# Side-chain replacements in an antibody Fv directed at an SCP2 domain-containing protein

The starting design is an antibody Fv that sits on a largely helical face of an SCP2 domain-containing protein from a Candidatus Lokiarchaeota archaeon. All structures and binding effects described here are predicted, not measured. Residues are numbered sequentially along each chain.

Target: MKEAQKNTVLSLFTRSLEAIVERKRKNPNFMKKIKKLNVKLNIGLEIDKDEYIWFHFILNNGKVETDKGRLEENFDLVIMAVPEDLMFFTNGENSLFHMLFKKNKFGKRKLQIKKGSTGRNLKKLIKIPAILSLDNGKK

Starting design: VH: EVQLLESGGGLVQPGGSLRLSCAASGFTISVSQMSWVRQAPGKGLELVSDIHRWSKKLATYYSDSVKDRFTISRDDSKNTLYLQMNSLRAEDTAVYYCTVLYDSYKFYWGQGTLVTVSS VL: DIQLTQSPSSLSASVGDRVTITCRASQSLSSFFSLFLHWYQQKPGKAPKLLIYRASSLESGVPSRFSGSGSGTDFTLTISSLQPEDFATYYCQHLFDKPFTFGGGTKVEIK

Folding the sequences together gives this model.
């Protein structure tokens, strides 16, 4: 892929994740859940086997920031997926459980999770569906 | 519900200027990719311009046909998108649609506003 | 730029006919290009209406007689049994690279 194409893909995914939180912000129950939540993620999109493009997602007391590239320090988790699988997850079509246990087209788990810079924030994993996924009638 | 309402179209002479507005409701434009798409009479659809936040600043795109003549902007406090059109030409005659790429890679469209550039 | 070529540019059909419209991208880009390919219906004097997103996903409220398929460079929109309200112009669109481009359109007319 050309660099411009990689930037377009990153921009569309960052836009999508920001919009998911913004849409859900109108729900008072969602706001109660994320009001004190702080999450910093490095997100890798596997665009070809073992080839990744990166962005980061920061939730800070209900406020979302995303940008191109990896955070070098002070991040909670690294998550990796092929673009198709991440989109099905964020759209609410695949559950977190499905993503963690089913294989992608490269034979890896659909959602791969690695520890962050502190190495201790895996408990924040259970918050991922609340902040990154629409609940479009998934089971 | 996502709604987009364009306004500001009309008849203008070649070389003139016009400002289009798009009032958005049901979503927040500051976290969305907003676009202007036009359709000349009897013709297909053409992306004119878009705007979104990327790398903590506003990223804009302009088609070659409008570059340096048109300026896309937004007012986040009014939830409103704008297109300033200067140095208008006959070939700019079209229906101009406001669009948004919202939350699932789905485009939403306004009803359009007609711009006619004629002597 | 990625160009989208639709065919046919127009067709005439009767109510109940099966209609197939094709959209071909000018380049074979990546396995996930289909995530960025969408189909629209436009009636005269109206804004385009989303039918199919991500090549094959049916938009809410769109009748099940509409379907999309394809991958790589070749995509199709199918209407399994044409209805009177389906006489319109259909466009494919991609959002993979700037500029976002549209196909030239396919006009479906009553025979």
């Amino acid at each position: 892929m050309k660099e411009a194409q990689k930037n377009t893909v990153l921009s569309l995914f960052t836009r999508s994740l920001e919009a998911i939180v913004e849409r859900k912000r109108k729900n008072p129950n969602f706001m109660k859940k994320i009001k004190k939540l702080n999450v910093k993620l490095n997100i890798g999109l596997e665009i070809d086997k073992d080839e990744y493009i990166w962005f980061h997602f920061i939730l800070n007391n209900g406020k979302v920031e995303t940008d191109k590239g990896r955070l070098e320090e002070n991040f909670d988790l690294v998550i990796m997926a092929v673009p198709e699988d991440l989109m099905f997850f964020t759209n609410g079509e695949n559950s977190l459980f499905h993503m963690l246990f089913k294989k992608n087209k490269f034979g890896k788990r659909k959602l791969q999770i690695k520890k962050g810079s502190t190495g201790r924030n895996l408990k924040k994993l259970i918050k991922i569906p609340a902040i990154l996924s629409l609940d479009n009638g998934k089971k | 519900e996502v709604q987009l309402l364009e306004s500001g179209g009309g008849l203008v002479q070649p070389g003139g200027s016009l400002r289009l507005s798009c009032a958005a409701s049901g979503f927040t434009i500051s976290v969305s990719q907003m676009s202007w798409v036009r359709q000349a009479p009897g013709k297909g659809l053409e992306l004119v311009s878009d705007i979104h936040r990327w790398s903590k600043k506003l990223a804009t795109y302009y088609s070659d046909s409008v570059k340096d003549r048109f300026t896309i902007s937004r007012d986040d406090s009014k939830n409103t998108l704008y297109l300033q059109m200067n140095s208008l030409r006959a070939e700019d005659t079209a229906v101009y649609y406001c669009t948004v790429l919202y939350d699932s890679y789905k485009f939403y469209w306004g009803q359009g506003t007609l711009v006619t550039v004629s002597s | 730029d990625i160009q989208l070529t639709q065919s046919p540019s127009s067709l005439s059909a009767s109510v109940g006919d099966r209609v197939t419209i094709t959209c071909r991208a000018s380049q074979s880009l990546s396995s996930f290009f289909s995530l960025f390919l969408h189909w629209y219906q436009q009636k005269p004097g109206k804004a385009p209406k989303l039918l199919i997103y991500r090549a094959s996903s049916l938009e809410s409220g769109v009748p099940s007689r509409f379907s999309g398929s394809g991958s790589g460079t070749d995509f199709t929109l199918t209407i399994s049994s044409l209805q009177p309200e389906d006489f319109a112009t259909y466009y494919c669109q991609h959002l993979f690279d700037k500029p976002f481009t549209f196909g030239g359109g396919t006009k479906v007319e009553i025979k």

The heavy chain meets several charged residues: heavy R53 and D103 form salt bridges with target E18 and R23, respectively, while heavy W54 lies against target L10, S11, T14 and K68. The light chain covers a more hydrophobic surface, with light F32, L35, F36 and F96 gathered around target M1, V9, L12, P83 and M87.

## 1. Heavy W54I

The predicted effect of heavy W54I on binding, judged against the starting design, is a reduction. The CDR-H2 tryptophan spans target L10, S11, T14 and K68, whereas isoleucine finds no lasting contact, probably because it lacks the reach and flat surface of the indole.

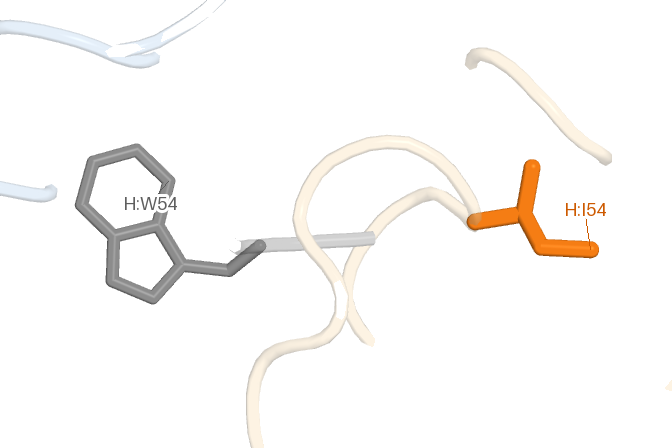
Heavy W54I, with the old binder laid onto the new pose, the old side chain gray and the new orange; target residues, blue in close-ups, are too distant to appear. Only one of the repeated predictions is pictured each time, with dashes for its possible hydrogen bonds; the discussion ignores those that don't recur across predictions.

## 2. Heavy V31T + light L35R + light F36Y

Against the target, heavy V31T + light L35R + light F36Y makes for a far worse predicted binder. Originally, heavy V31 rests on target E22, light L35 on target P83, E84 and M87, and light F36 on target V9 and L12. The variant cannot be placed reliably. Burying a charge and a hydroxyl against mostly nonpolar residues may be costly, but no replacement is isolated.

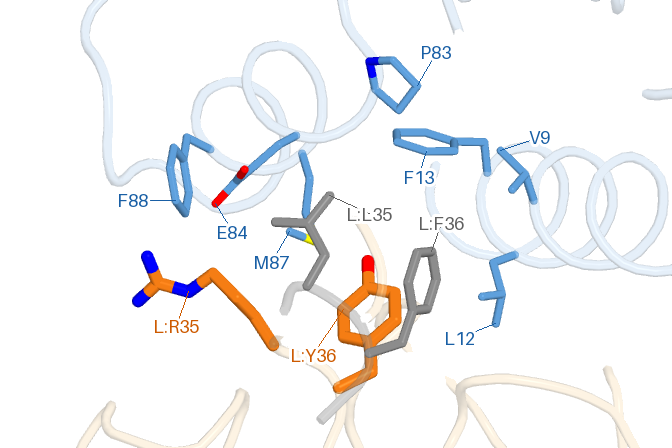
Light L35R and F36Y with target V9, L12, P83, E84 and M87.

## 3. Heavy S104H

Heavy S104H is expected to make the antibody neither a tighter nor a looser binder. In CDR-H3, serine only grazes target N91, and histidine merely brushes target R23, N91 and L134, apparently adding little useful surface. The starting design is kept.

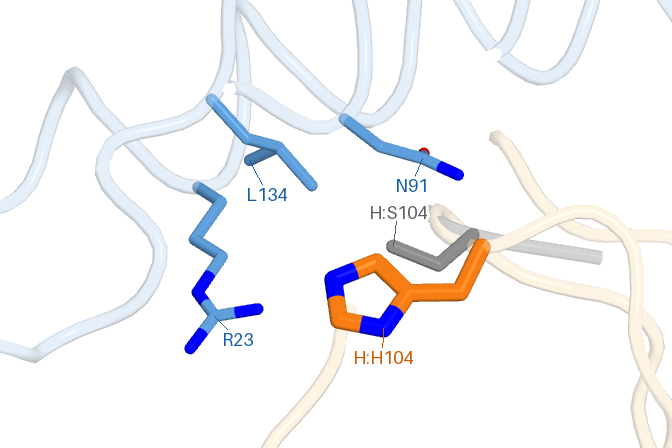
Heavy S104H with target R23, N91 and L134.

## 4. Heavy Y102K + light F36Y + light D97S

Consider heavy Y102K + light F36Y + light D97S. Relative to the best design so far, predicted affinity is greatly lowered. Beforehand, heavy Y102 lies against target R23, light F36 covers target V9 and L12, and light D97 hydrogen-bonds to target Q5; afterwards, no dependable pose emerges. Lysine could repel target R23, and light F36Y recurs from trial 2, but neither can be singled out.

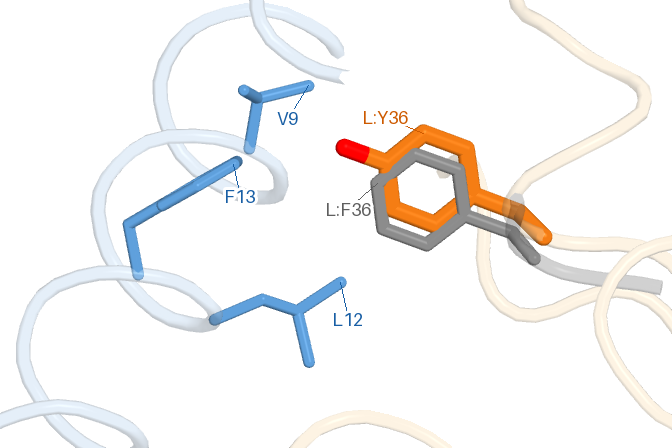
Light F36Y with target V9, L12 and F13.

## 5. Heavy D103E + light F32L + light R54G

For the heavy D103E + light F32L + light R54G variant, computed affinity stays about level. Heavy E103 preserves the salt bridge to target R23 and also reaches target A19 and L134. Light L32 loses the phenylalanine's contacts with target V9 and E84, and light G54 gives up target M87 and E93. Gains and losses may cancel.

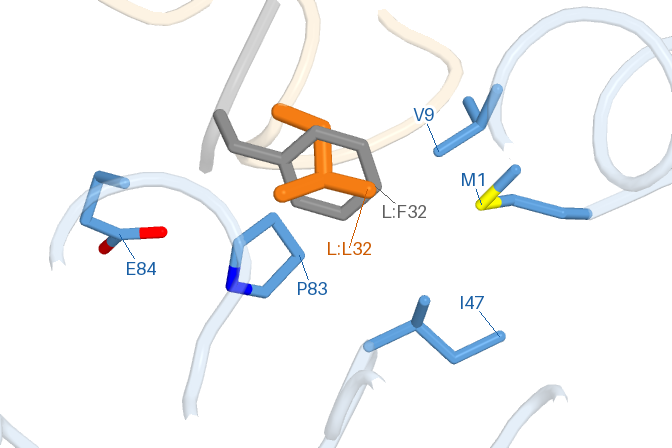
Light F32L with target M1, V9, I47, P83 and E84.

## 6. Heavy W54F + light S31H + light D97Q

The heavy W54F + light S31H + light D97Q variant loses much of its predicted affinity. It shrinks the ring that covers target L10, S11 and T14, and replaces the light-chain hydrogen-bond partners of target K105 and Q5. Its pose is too uncertain to show which change matters.

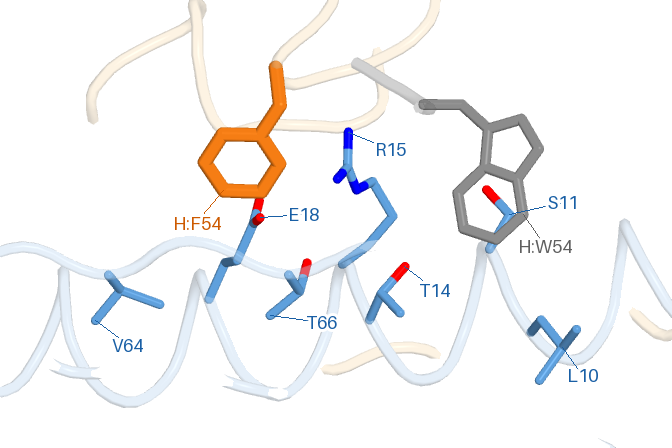
Heavy W54F, laid onto the earlier design's pose, with target L10, S11, T14, R15 and E18.

## 7. Heavy K56Y

The predicted effect of heavy K56Y, judged against the best design so far, is a large reduction in binding. The lysine only skirts target E65 and D67, and the variant has no reliable placement. Such faint contacts do not explain the loss, although a positive charge may suit this acidic patch.

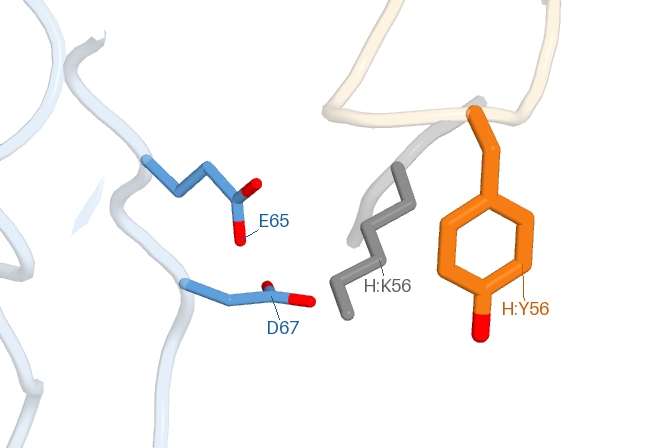
Heavy K56Y with target E65 and D67.

## 8. Heavy G26R + heavy S104L + light R54S

Heavy G26R + heavy S104L + light R54S makes for an essentially unchanged binder in the prediction. Heavy L104 gains packing against target L12, F13, S16 and M87. However, heavy position 26 loses its backbone hydrogen bond to target K26, and light position 54 its salt bridge to target E93, possibly offsetting that gain.

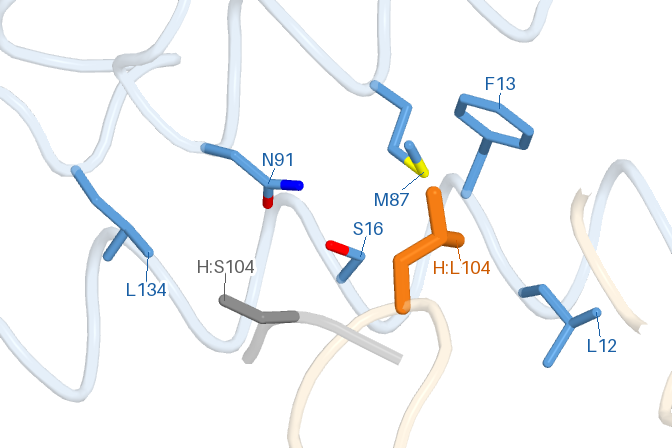
Heavy S104L with target L12, F13, S16 and M87.

## 9. Heavy R53S + D103A + Y105M

Heavy R53S + D103A + Y105M is expected to make the antibody a far looser binder. It removes the salt bridges to target E18 and R23, along with a tyrosine that brushes target M87, and leaves no trustworthy pose. Lost charge pairing is a plausible cause. The starting design remains the best design so far.

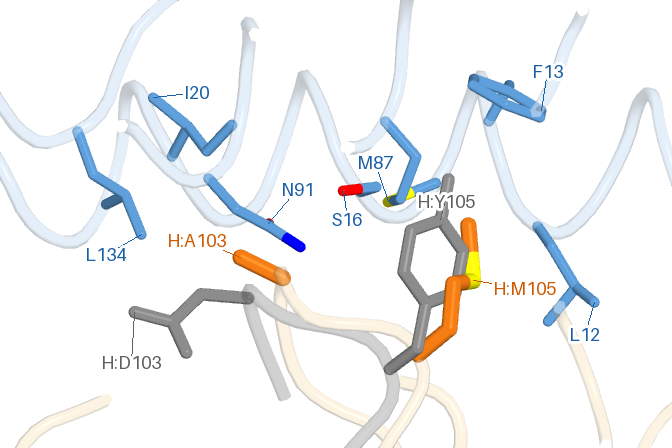
Heavy D103A and Y105M with target S16, I20, M87 and N91.

## 10. Light R54Y

Consider light R54Y. Relative to the best design so far, modelled affinity is raised. The CDR-L2 tyrosine gives up arginine's salt bridge to target E93 but keeps target M87 and adds F88, which light L35 now also reaches. Aromatic packing seems to outweigh the lost ion pair, although CDR-L1 contacts shift too. This replacement is carried forward.

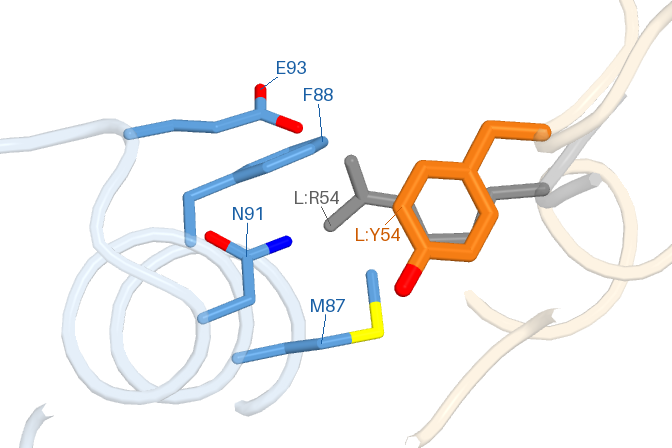
Light R54Y with target M87, F88, N91 and E93.

## 11. Heavy D103V + heavy S104M + light Y54R

For the heavy D103V + heavy S104M + light Y54R variant, predicted affinity falls relative to the trial 10 design. Heavy position 103 trades a faint contact with target R23 for one with N91, heavy M104 newly reaches target F13, S16 and M87, and light R54 regains target E93. Meanwhile, light F32, F33 and L35 lose target F13, V9 and F88, respectively. Loosened CDR-L1 packing may outweigh the gains.

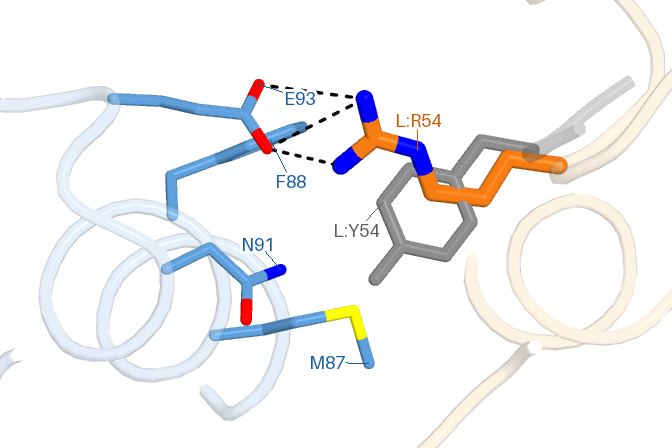
Light Y54R with target M87, F88, N91 and E93.

## 12. Heavy D103V + light Y54R + light K98Y

The heavy D103V + light Y54R + light K98Y variant gains predicted affinity over the trial 10 design. Where aspartate only grazes target R23, heavy V103 settles against the nonpolar target A19 and I20. Light R54 loses target M87, keeps F88 and bridges to E93. Light position 98 has no lasting contact before or after, so contacts do not explain its role. Since trial 11 shares the other replacements, their value appears to depend on context. All three are carried forward.

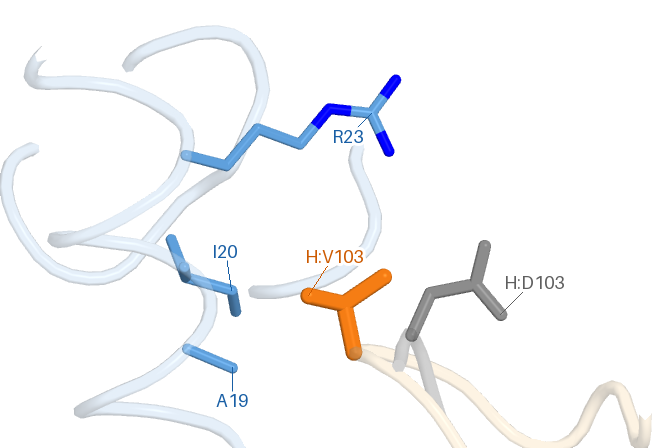
Heavy D103V with target A19, I20 and R23.

## 13. Light F32W

The computed effect of light F32W on binding, judged against the trial 12 design, is a reduction. Phenylalanine nestles among target V9, L12, F13, P83 and E84, whereas tryptophan meets target M1 and I47 instead, and light S31 loses its hydrogen bond to target E84. The larger ring probably does not fit the same site.

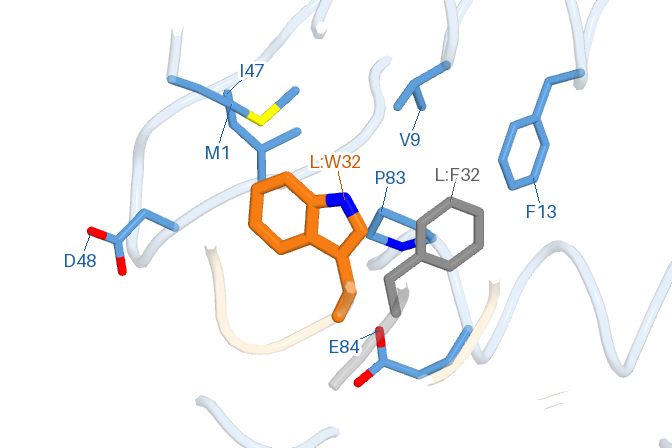
Light F32W with target M1, V9, F13, I47, P83 and E84.

## 14. Light Q27W

Against the target, light Q27W makes for a worse predicted binder. Glutamine scarcely reaches target K2, while tryptophan rests on target Q5. Yet light S31, F32 and F33 lose contacts with target E84, F13 and M1, respectively, suggesting that the added bulk disturbs CDR-L1.

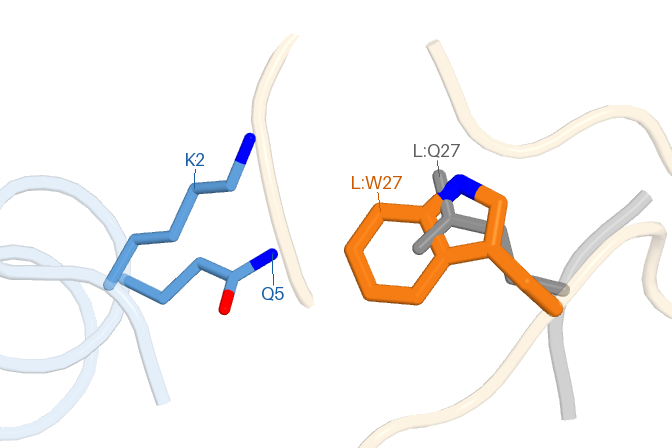
Light Q27W with target K2 and Q5.

## 15. Light S31R

Light S31R is expected to leave binding neither tighter nor looser than in the best design so far. Serine's hydrogen bonds to target E84 and K105 give way to packing and a salt bridge with E84, apparently an even exchange. The replacement is not kept.

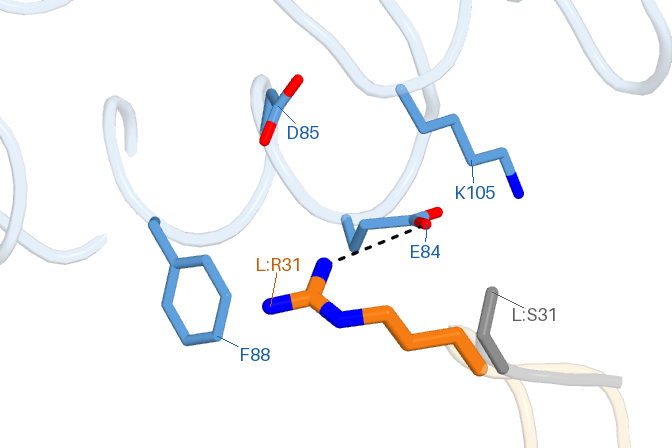
Light S31R with target E84, D85, F88 and K105.

## 16. Light F96Y

Consider light F96Y. Predicted affinity is neither appreciably raised nor lowered. The CDR-L3 ring leaves target T8 and L12 to pack against and hydrogen-bond with target Q5, which may compensate. Phenylalanine is retained.

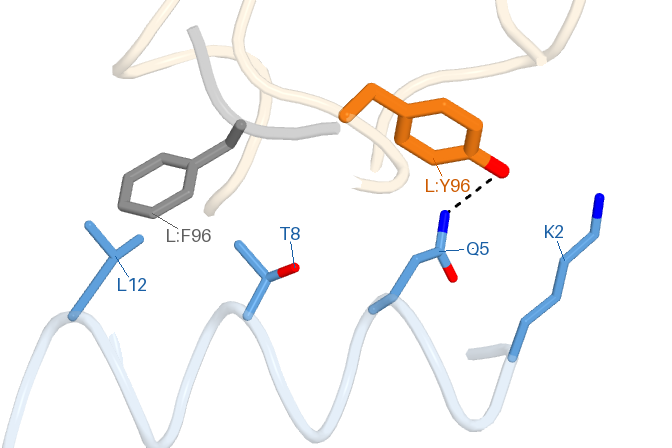
Light F96Y with target K2, Q5, T8 and L12.

## The final design and the target's preferences

The best design overall comes from trial 12 and is predicted to bind far better than the start, with a confidently modelled interface. Because light position 54 returns to arginine, its net replacements are heavy D103V + light K98Y.

Final design: VH: EVQLLESGGGLVQPGGSLRLSCAASGFTISVSQMSWVRQAPGKGLELVSDIHRWSKKLATYYSDSVKDRFTISRDDSKNTLYLQMNSLRAEDTAVYYCTVLYVSYKFYWGQGTLVTVSS VL: DIQLTQSPSSLSASVGDRVTITCRASQSLSSFFSLFLHWYQQKPGKAPKLLIYRASSLESGVPSRFSGSGSGTDFTLTISSLQPEDFATYYCQHLFDYPFTFGGGTKVEIK

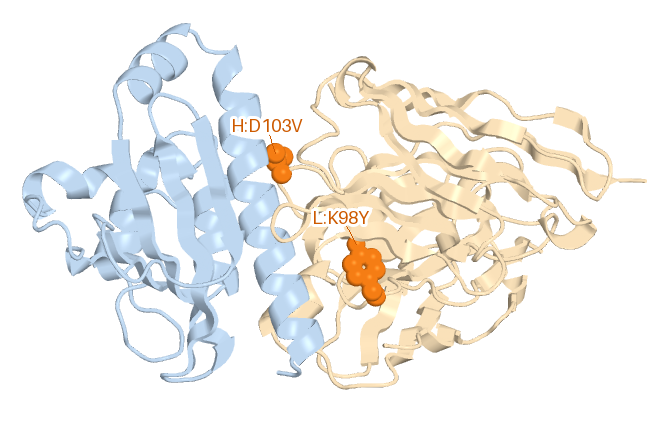
The final complex, with the target pale blue, the binder pale orange and side chains that differ from the start as orange spheres.

On the heavy chain, the predictions favor tryptophan at 54 against target L10 and S11, lysine at 56 beside target D67, and, on evidence from combined replacements only, arginine at 53 opposite target E18 and tyrosine at 102 against target R23. Heavy 103 need not be acidic: valine suits it when it can reach target A19 and I20.

On the light chain, they favor a hydrophobic cluster of F32, F33, L35 and F36 over target V9, L12, F13, M87 and F88. Light 54 accepts tyrosine or arginine according to context, light 31 serine or arginine, and light 96 phenylalanine or tyrosine. The predictions disfavor shrinking heavy W54, placing tyrosine at heavy 56, crowding light 27 or 32 with tryptophan and, less certainly, adding polar groups at light 35 and 36.